Side-chain edits in a minibinder against a Streptococcus ATPase

The starting design is a 68-residue minibinder that rests a helix and several strands and loops against its target, an ATPase from Streptococcus.

Target sequence: MKISVKKEAGHYLFSICYSVSASLAESWDLLATDSGFAHWFPQLNIVGNTLVFEMEGFREVMDLLEYRKNEKIAYRWDSATVSFALSQLENQTLITFEERIPEDFGNEFANAQKDMTGWLVQNECIKKFLEGQEPPVCQPLQEKWRTFLELELEGL

Starting design: MRRLDLDPRDVRLVRDGDELLLESGDDVYRVELQPPKGLVVFSPDDEFLVSYTFMEFVFMLAEAARHR

Predicted starting complex, target first:
Amino acid sequence: MKISVKKEAGHYLFSICYSVSASLAESWDLLATDSGFAHWFPQLNIVGNTLVFEMEGFREVMDLLEYRKNEKIAYRWDSATVSFALSQLENQTLITFEERIPEDFGNEFANAQKDMTGWLVQNECIKKFLEGQEPPVCQPLQEKWRTFLELELEGL
Amino acid sequence: MRRLDLDPRDVRLVRDGDELLLESGDDVYRVELQPPKGLVVFSPDDEFLVSYTFMEFVFMLAEAARHR
Repeated sequence: MKISVKKEAGHYLFSICYSVSASLAESWDLLATDSGFAHWFPQLNIVGNTLVFEMEGFREVMDLLEYRKNEKIAYRWDSATVSFALSQLENQTLITFEERIPEDFGNEFANAQKDMTGWLVQNECIKKFLEGQEPPVCQPLQEKWRTFLELELEGL
Repeated sequence: MRRLDLDPRDVRLVRDGDELLLESGDDVYRVELQPPKGLVVFSPDDEFLVSYTFMEFVFMLAEAARHR
């Protein structure tokens, strides 16, 4: 995966880019539909023009900012925004994840770096799923990406 | 304040009436789901201990489910 983090106007601009052997339609189904979410982020559902996070009776409704089948989904993510963009690259699908996240996201413990770590774990899970691979073990993967981001953010 | 070290293989989110509890081994904590912070964990004295992002907590629950 190609990973980039930059600072801009009190935000991190965060991107993850990779290609998969799955088709555009297969990739879209995983990334942007309720049946797809069940595989990597089961708490998410699309309801009308909203993305809904739900667990144990807690429900948060977030704006669905873009929804263009086989091309792009974008939504609010607390005080951040995230998107997945898809395009054809020869016999592969190119997936570009982007997040624009405030540097002061959350608090000292649940902060921007931890949110970005979570998206790195999710994108690796998405990539493995779309390539027909076994799902990774989450804890070692979180530690790997947490350590990586610590170094990247220190350089900013 | 003491850092909370949870065993991710032994965590449960349990609703008890109006309260939401995080169980880890023999330990029980009151918790709240609070945007934008995610999951907030309190001491028995209702003091803030720690918070987790929603994704951190989702990954903890997924890991615990693999061991049950």

On the binder's helix, Phe54 and Val58 meet the target's Phe53, while Met55 and Phe59 lie against the target helix bearing Gly118. The binder's strands and loops reach the target near Glu56, Asp78 and Phe109. All structures and changes in binding described here are predicted, not measured.

1. The first candidate changes binder serine 51 to leucine, replacing a strand residue that hydrogen-bonds to the target's Asn107. The edit pushes predicted binding sharply downward from the starting design. The candidate cannot be placed reliably on the target; a bulky, nonpolar side chain may not fit where the small hydroxyl sits.

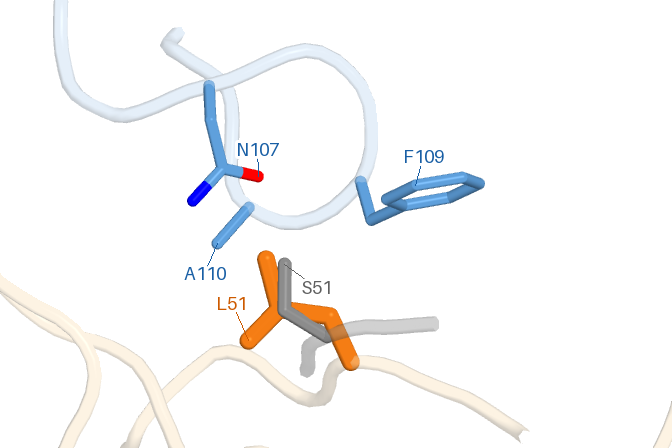
Binder serine 51 (gray) to leucine (orange), with target Asn107, Phe109 and Ala110 in blue. Each close-up shows one of several predicted models, with close polar atoms joined by dashes; some don't hold up in repeat predictions, and the text doesn't count them.

2. Binder serine 51 to isoleucine replaces the same partner of target Asn107. The computed result is a large regression from the starting design. No dependable arrangement emerges, and branching close to the backbone plausibly crowds the target loop.

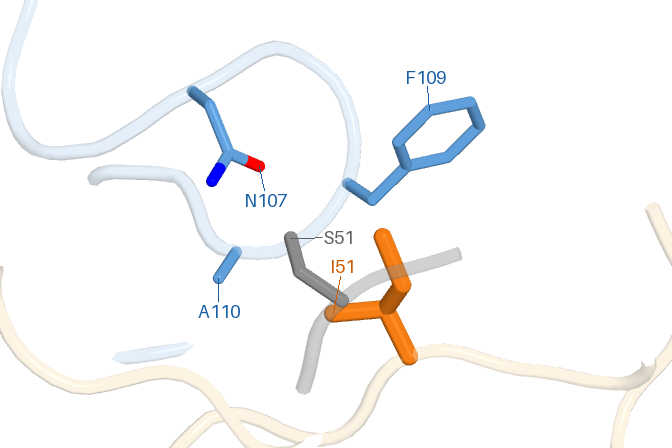
Binder serine 51 to isoleucine, with target Asn107, Phe109 and Ala110.

3. Phenylalanine 54 to methionine alters the binder's helix where it touches target Phe53 and Phe58. The verdict on predicted binding is an improvement, and the edit is carried forward. Methionine keeps both contacts, so the partners alone do not explain the gain. Its flexible chain may settle against the two rings more easily.

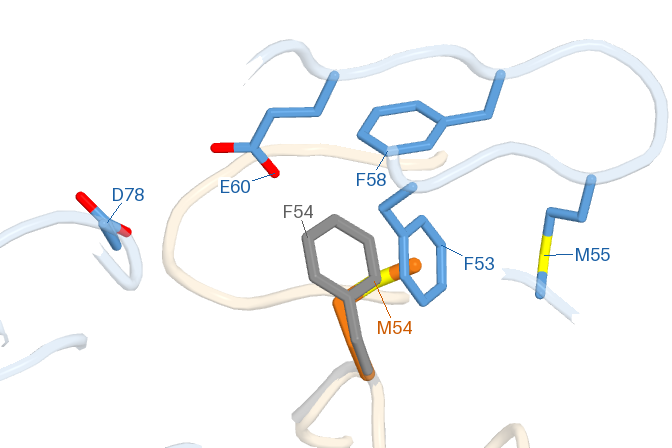
Binder phenylalanine 54 to methionine, with target Phe53, Phe58 and Asp78.

4. Phenylalanine 59 to tyrosine adds a hydroxyl to a ring on the binder's helix that contacts target Gly118, Val121, Gln122 and Gln142. With this edit, the modelled complex seems far more loosely bound than with the best design so far. Its geometry is uncertain, but the site may lack room or a partner for the hydroxyl.

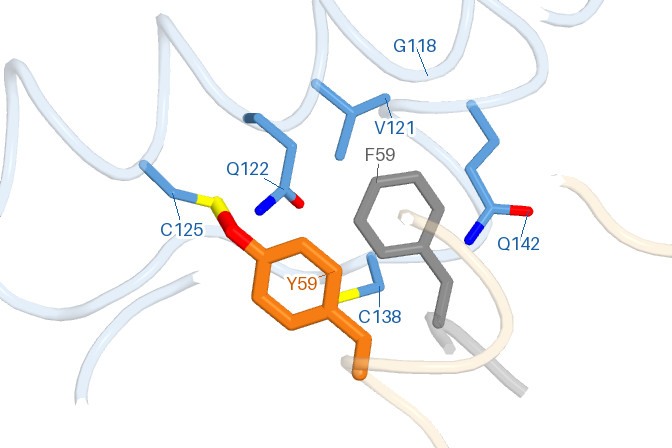
Binder phenylalanine 59 to tyrosine, with target Gly118, Val121, Gln122 and Gln142.

5. Binder serine 51 to aspartate introduces a charge where the serine now only grazes target Asn107, Phe109 and Ala110. For this candidate, predicted association is strongly disfavored relative to the best design so far. No contacts can be assigned with confidence. Polarity alone apparently cannot substitute for serine's small size.

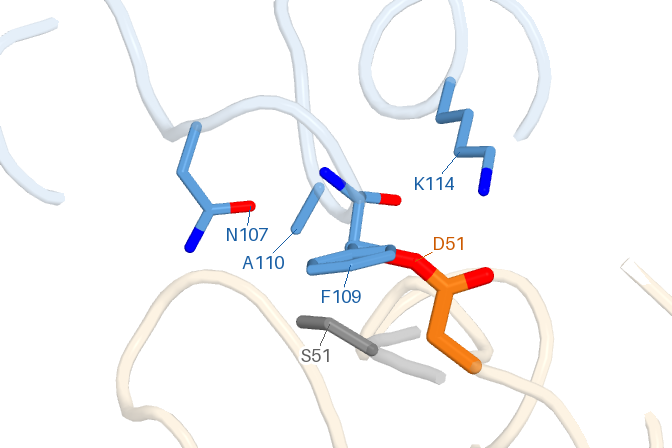
Binder serine 51 to aspartate, with target Asn107, Phe109, Ala110 and Lys114.

6. Methionine 55 to asparagine shortens a binder helix residue lying against target Phe41, Asp115, Gly118 and Trp119. The edit pushes predicted binding downward. Asparagine keeps target Phe41 and Gly118 and adds Gln122, but leaves Asp115 and Trp119. Other contacts shift too: binder Lys37 gains a salt bridge to target Asp78, while binder Val58 loses target Phe53. The gains probably cannot repay the lost nonpolar packing.

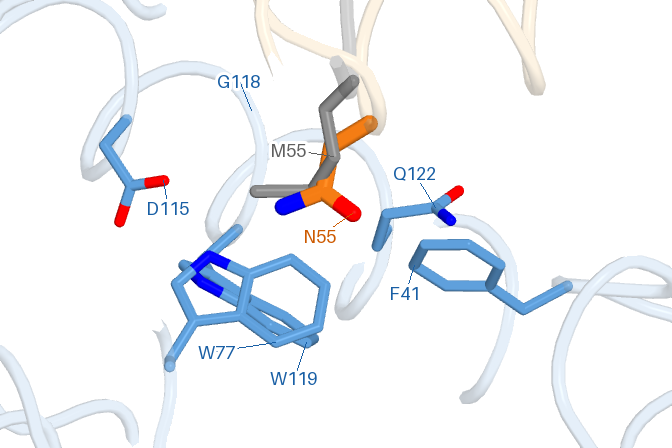
Binder methionine 55 to asparagine, with target Phe41, Gly118, Trp119 and Gln122.

7. Binder phenylalanine 59 to glutamate replaces the ring beside target Gly118, Val121, Gln122 and Gln142 with an acid. The prediction is a large regression from the best design so far. The binder finds no convincing placement, perhaps because burying a charge on this partly nonpolar surface is costly.

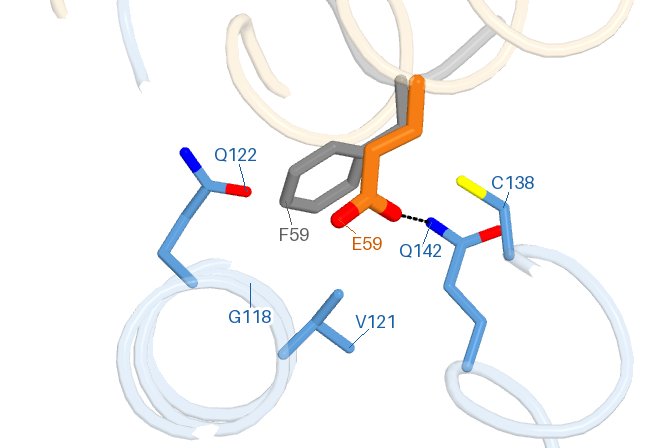
Binder phenylalanine 59 to glutamate, with target Gly118, Val121, Gln122 and Cys138.

8. Threonine 53 to methionine lengthens a binder loop residue touching target Ala110 and Lys114. The verdict is that predicted binding worsens. The new contacts are uncertain. Threonine often stabilizes the start of a helix, and it may serve that role here, just ahead of the binder's helix.

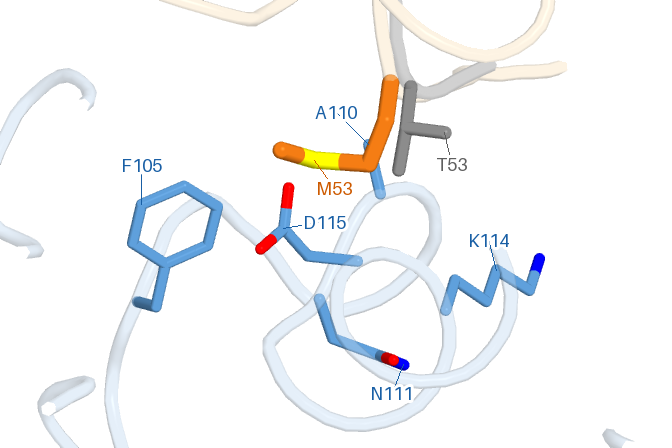
Binder threonine 53 to methionine, overlaid on the earlier design's pose, with target Ala110, Lys114 and Asp115.

9. Binder serine 51 to threonine keeps the hydroxyl and adds a methyl group where serine brushes target Asn107, Phe109 and Ala110. With this edit, the modelled complex seems much more loosely bound. Its arrangement is unresolved, but so large an effect from one methyl suggests that space is limiting.

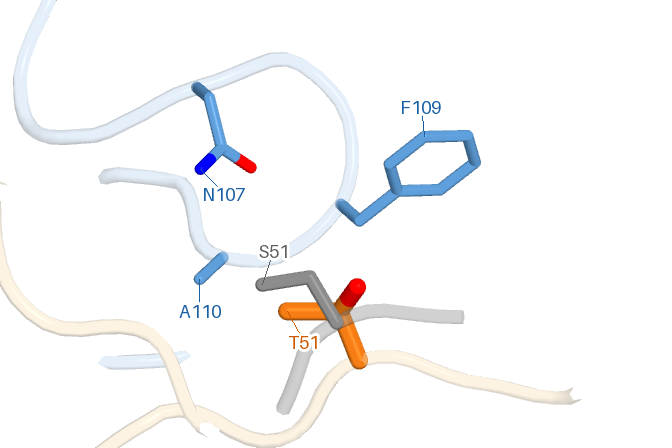
Binder serine 51 to threonine, with target Asn107, Phe109 and Ala110.

10. Binder phenylalanine 59 to serine puts a small polar group in place of the ring meeting target Gly118, Val121, Gln122 and Gln142. Computed association is heavily disfavored relative to the best design so far. No trustworthy placement results; serine presumably leaves the ring's space unfilled.

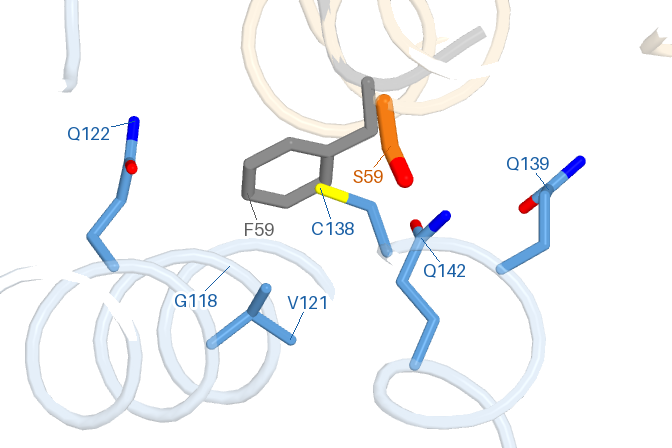
Binder phenylalanine 59 to serine, overlaid on the earlier design's pose, with target Gly118, Val121, Gln122 and Gln142.

11. Leucine 61 to arginine changes a binder helix residue in only glancing contact with the target's Met55. The edit drives predicted binding steeply downward. The candidate's position is uncertain, and so light an original contact does not explain the loss. Leucine may help support the binder's own fold.

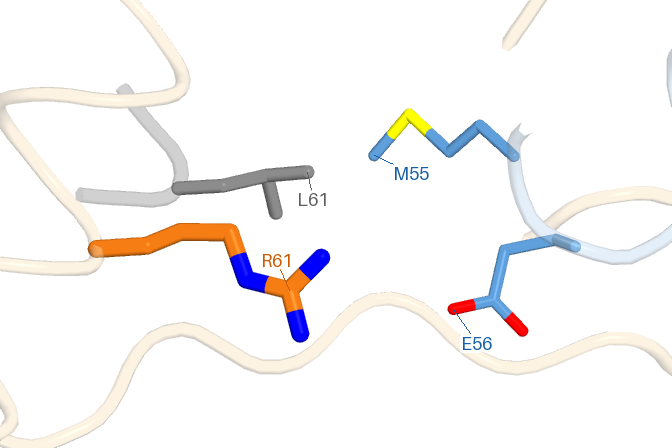
Binder leucine 61 to arginine, with target Met55 and Glu56.

12. Binder methionine 55 to tyrosine places a ring where the flexible chain meets target Phe41, Asp115, Gly118 and Trp119. Predicted binding shows a large regression from the best design so far. No reliable contacts emerge. Taken with asparagine, this suggests a site suited to a slender, nonpolar side chain.

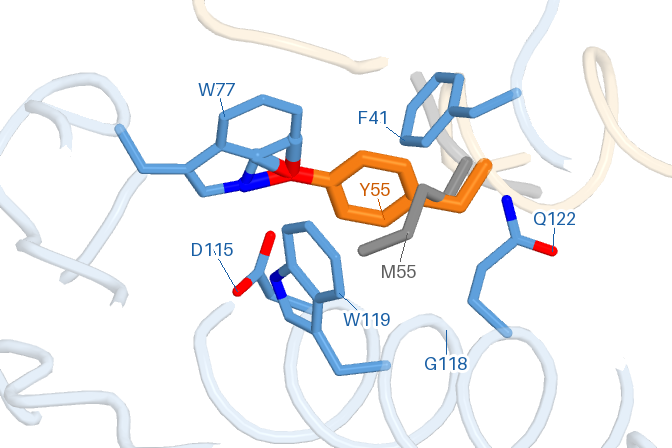
Binder methionine 55 to tyrosine, with target Phe41, Trp77, Gly118 and Trp119.

13. Glutamate 56 to aspartate shortens an acid on the binder's helix that lies against target Lys114. The verdict on computed binding is much worse. The complex has no well-defined arrangement. Since the charge is unchanged, shorter reach or aspartate's lower preference for helices may be responsible.

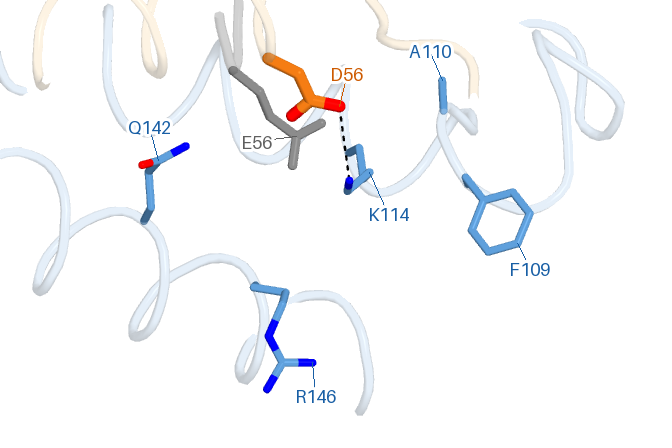
Binder glutamate 56 to aspartate, with target Lys114, Gln142 and Arg146.

14. Proline 36 to glycine frees the backbone of a binder loop touching target Asp78 and Gly106. With this edit, the modelled complex seems far more tightly bound, and Gly36 is carried forward. Its backbone hydrogen-bonds to target Asp78 and to the backbone of target Gly106, while binder Leu13 gains a backbone hydrogen bond to target Glu56. Glycine has flexibility and an amide hydrogen that proline lacks, which probably let the loop pair with these polar groups.

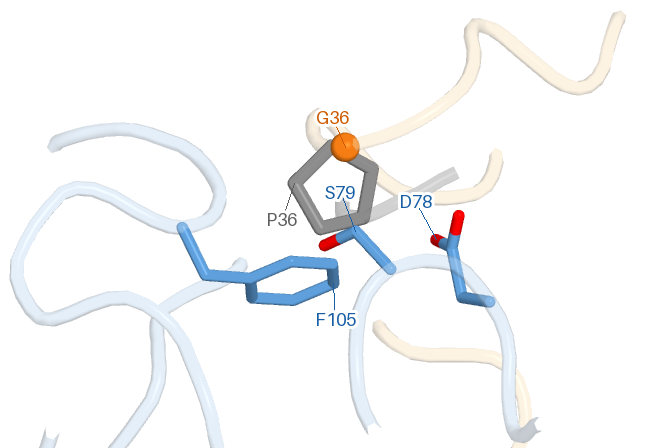
Binder proline 36 to glycine, with the old binder overlaid on the new pose beside target Asp78, Ser79 and Phe105.

15. Arginine 68 to lysine alters the binder's terminal residue, which forms a salt bridge with target Glu56. Predicted association is strongly disfavored relative to the best design so far. Lysine makes no lasting target contact, and the losses elsewhere include binder Leu13's hydrogen bond to that same glutamate. Arginine's longer reach and broad charged group may hold this region together.

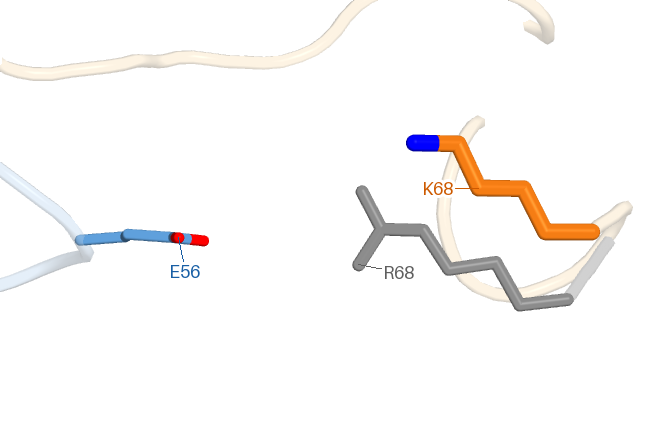
Binder arginine 68 to lysine, with target Glu56.

16. Leucine 33 to histidine changes a binder strand residue resting on target Phe58 and Glu60. The edit pushes predicted binding upward and is carried forward. Histidine keeps both contacts and hydrogen-bonds to target Glu60 and Asp78; binder Ser51 also gains a backbone hydrogen bond with target Ala110. A polar ring likely suits this border between aromatic and acidic residues.

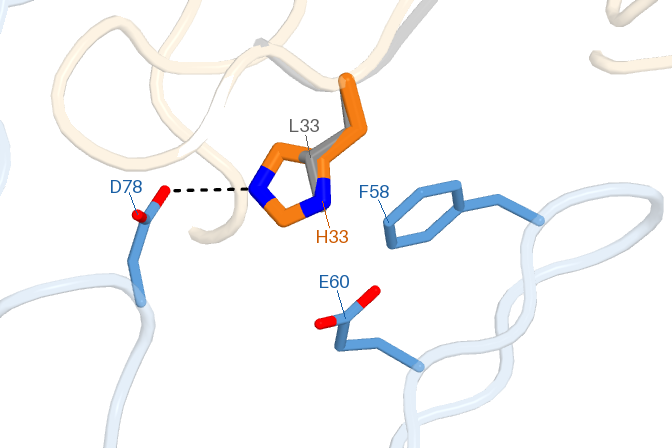
Binder leucine 33 to histidine, with target Phe58, Glu60 and Asp78.

17. Methionine 54 to histidine alters the binder's helix where it now touches target Phe53, Phe58, Trp77 and Asp78. The prediction is essentially no change from the best design so far, so methionine stays. His54 hydrogen-bonds to target Glu60 but leaves Phe58, and binder His33 loses its own bond to that glutamate. Gains and losses appear to cancel.

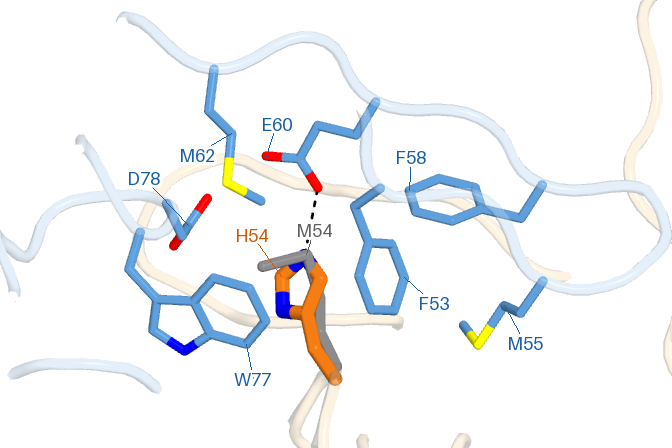
Binder methionine 54 to histidine, with target Phe53, Phe58, Glu60, Trp77 and Asp78.

18. Phenylalanine 57 to leucine trims a binder helix residue lying against the target's Met55. The verdict is that predicted binding holds about steady, and phenylalanine is retained. Leucine keeps the contact, and binder Glu56 gains a salt bridge to target Lys114. Either nonpolar side chain seems able to cover the methionine.

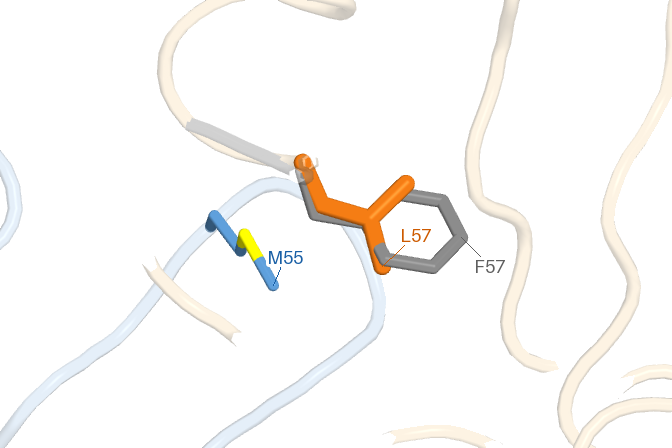
Binder phenylalanine 57 to leucine, with target Met55.

The best design overall combines phenylalanine 54 to methionine, proline 36 to glycine and leucine 33 to histidine. It is predicted to bind far better than the starting design, with a confidently modelled interface.

Final design: MRRLDLDPRDVRLVRDGDELLLESGDDVYRVEHQPGKGLVVFSPDDEFLVSYTMMEFVFMLAEAARHR

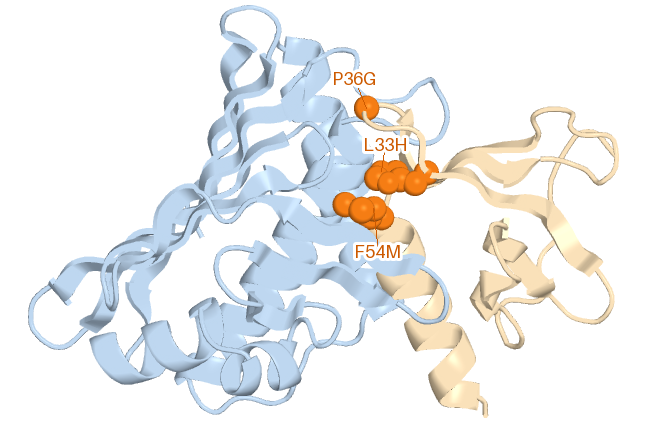
The final complex, with the target pale blue, the binder pale orange and side chains that differ from the start as orange spheres.

The predictions favor a binder helix with closely fitted nonpolar side chains: Met54 against target Phe53, Phe58 and Trp77, Met55 against target Phe41 and Trp119, and Phe59 against target Gly118 and Val121. There is some latitude at binder position 54, which accepts histidine, and at 57, which accepts leucine.

Around this core, they favor well-placed polar groups. Binder Gly36 offers its backbone to target Asp78 and Gly106, binder His33 bonds to target Glu60 and Asp78, and the small binder Ser51 fits beside target Asn107 and Ala110. Charged residues appear to need their full length, with binder Glu56 reaching target Lys114 and binder Arg68 reaching target Glu56.

Within the binder, the predictions argue against enlarging Ser51, putting a short polar residue or a bulky ring at 55, adding polarity at 59, or using methionine at 53 or arginine at 61. Even conservative exchanges, such as serine to threonine at 51 or arginine to lysine at 68, can carry a large predicted cost against this target.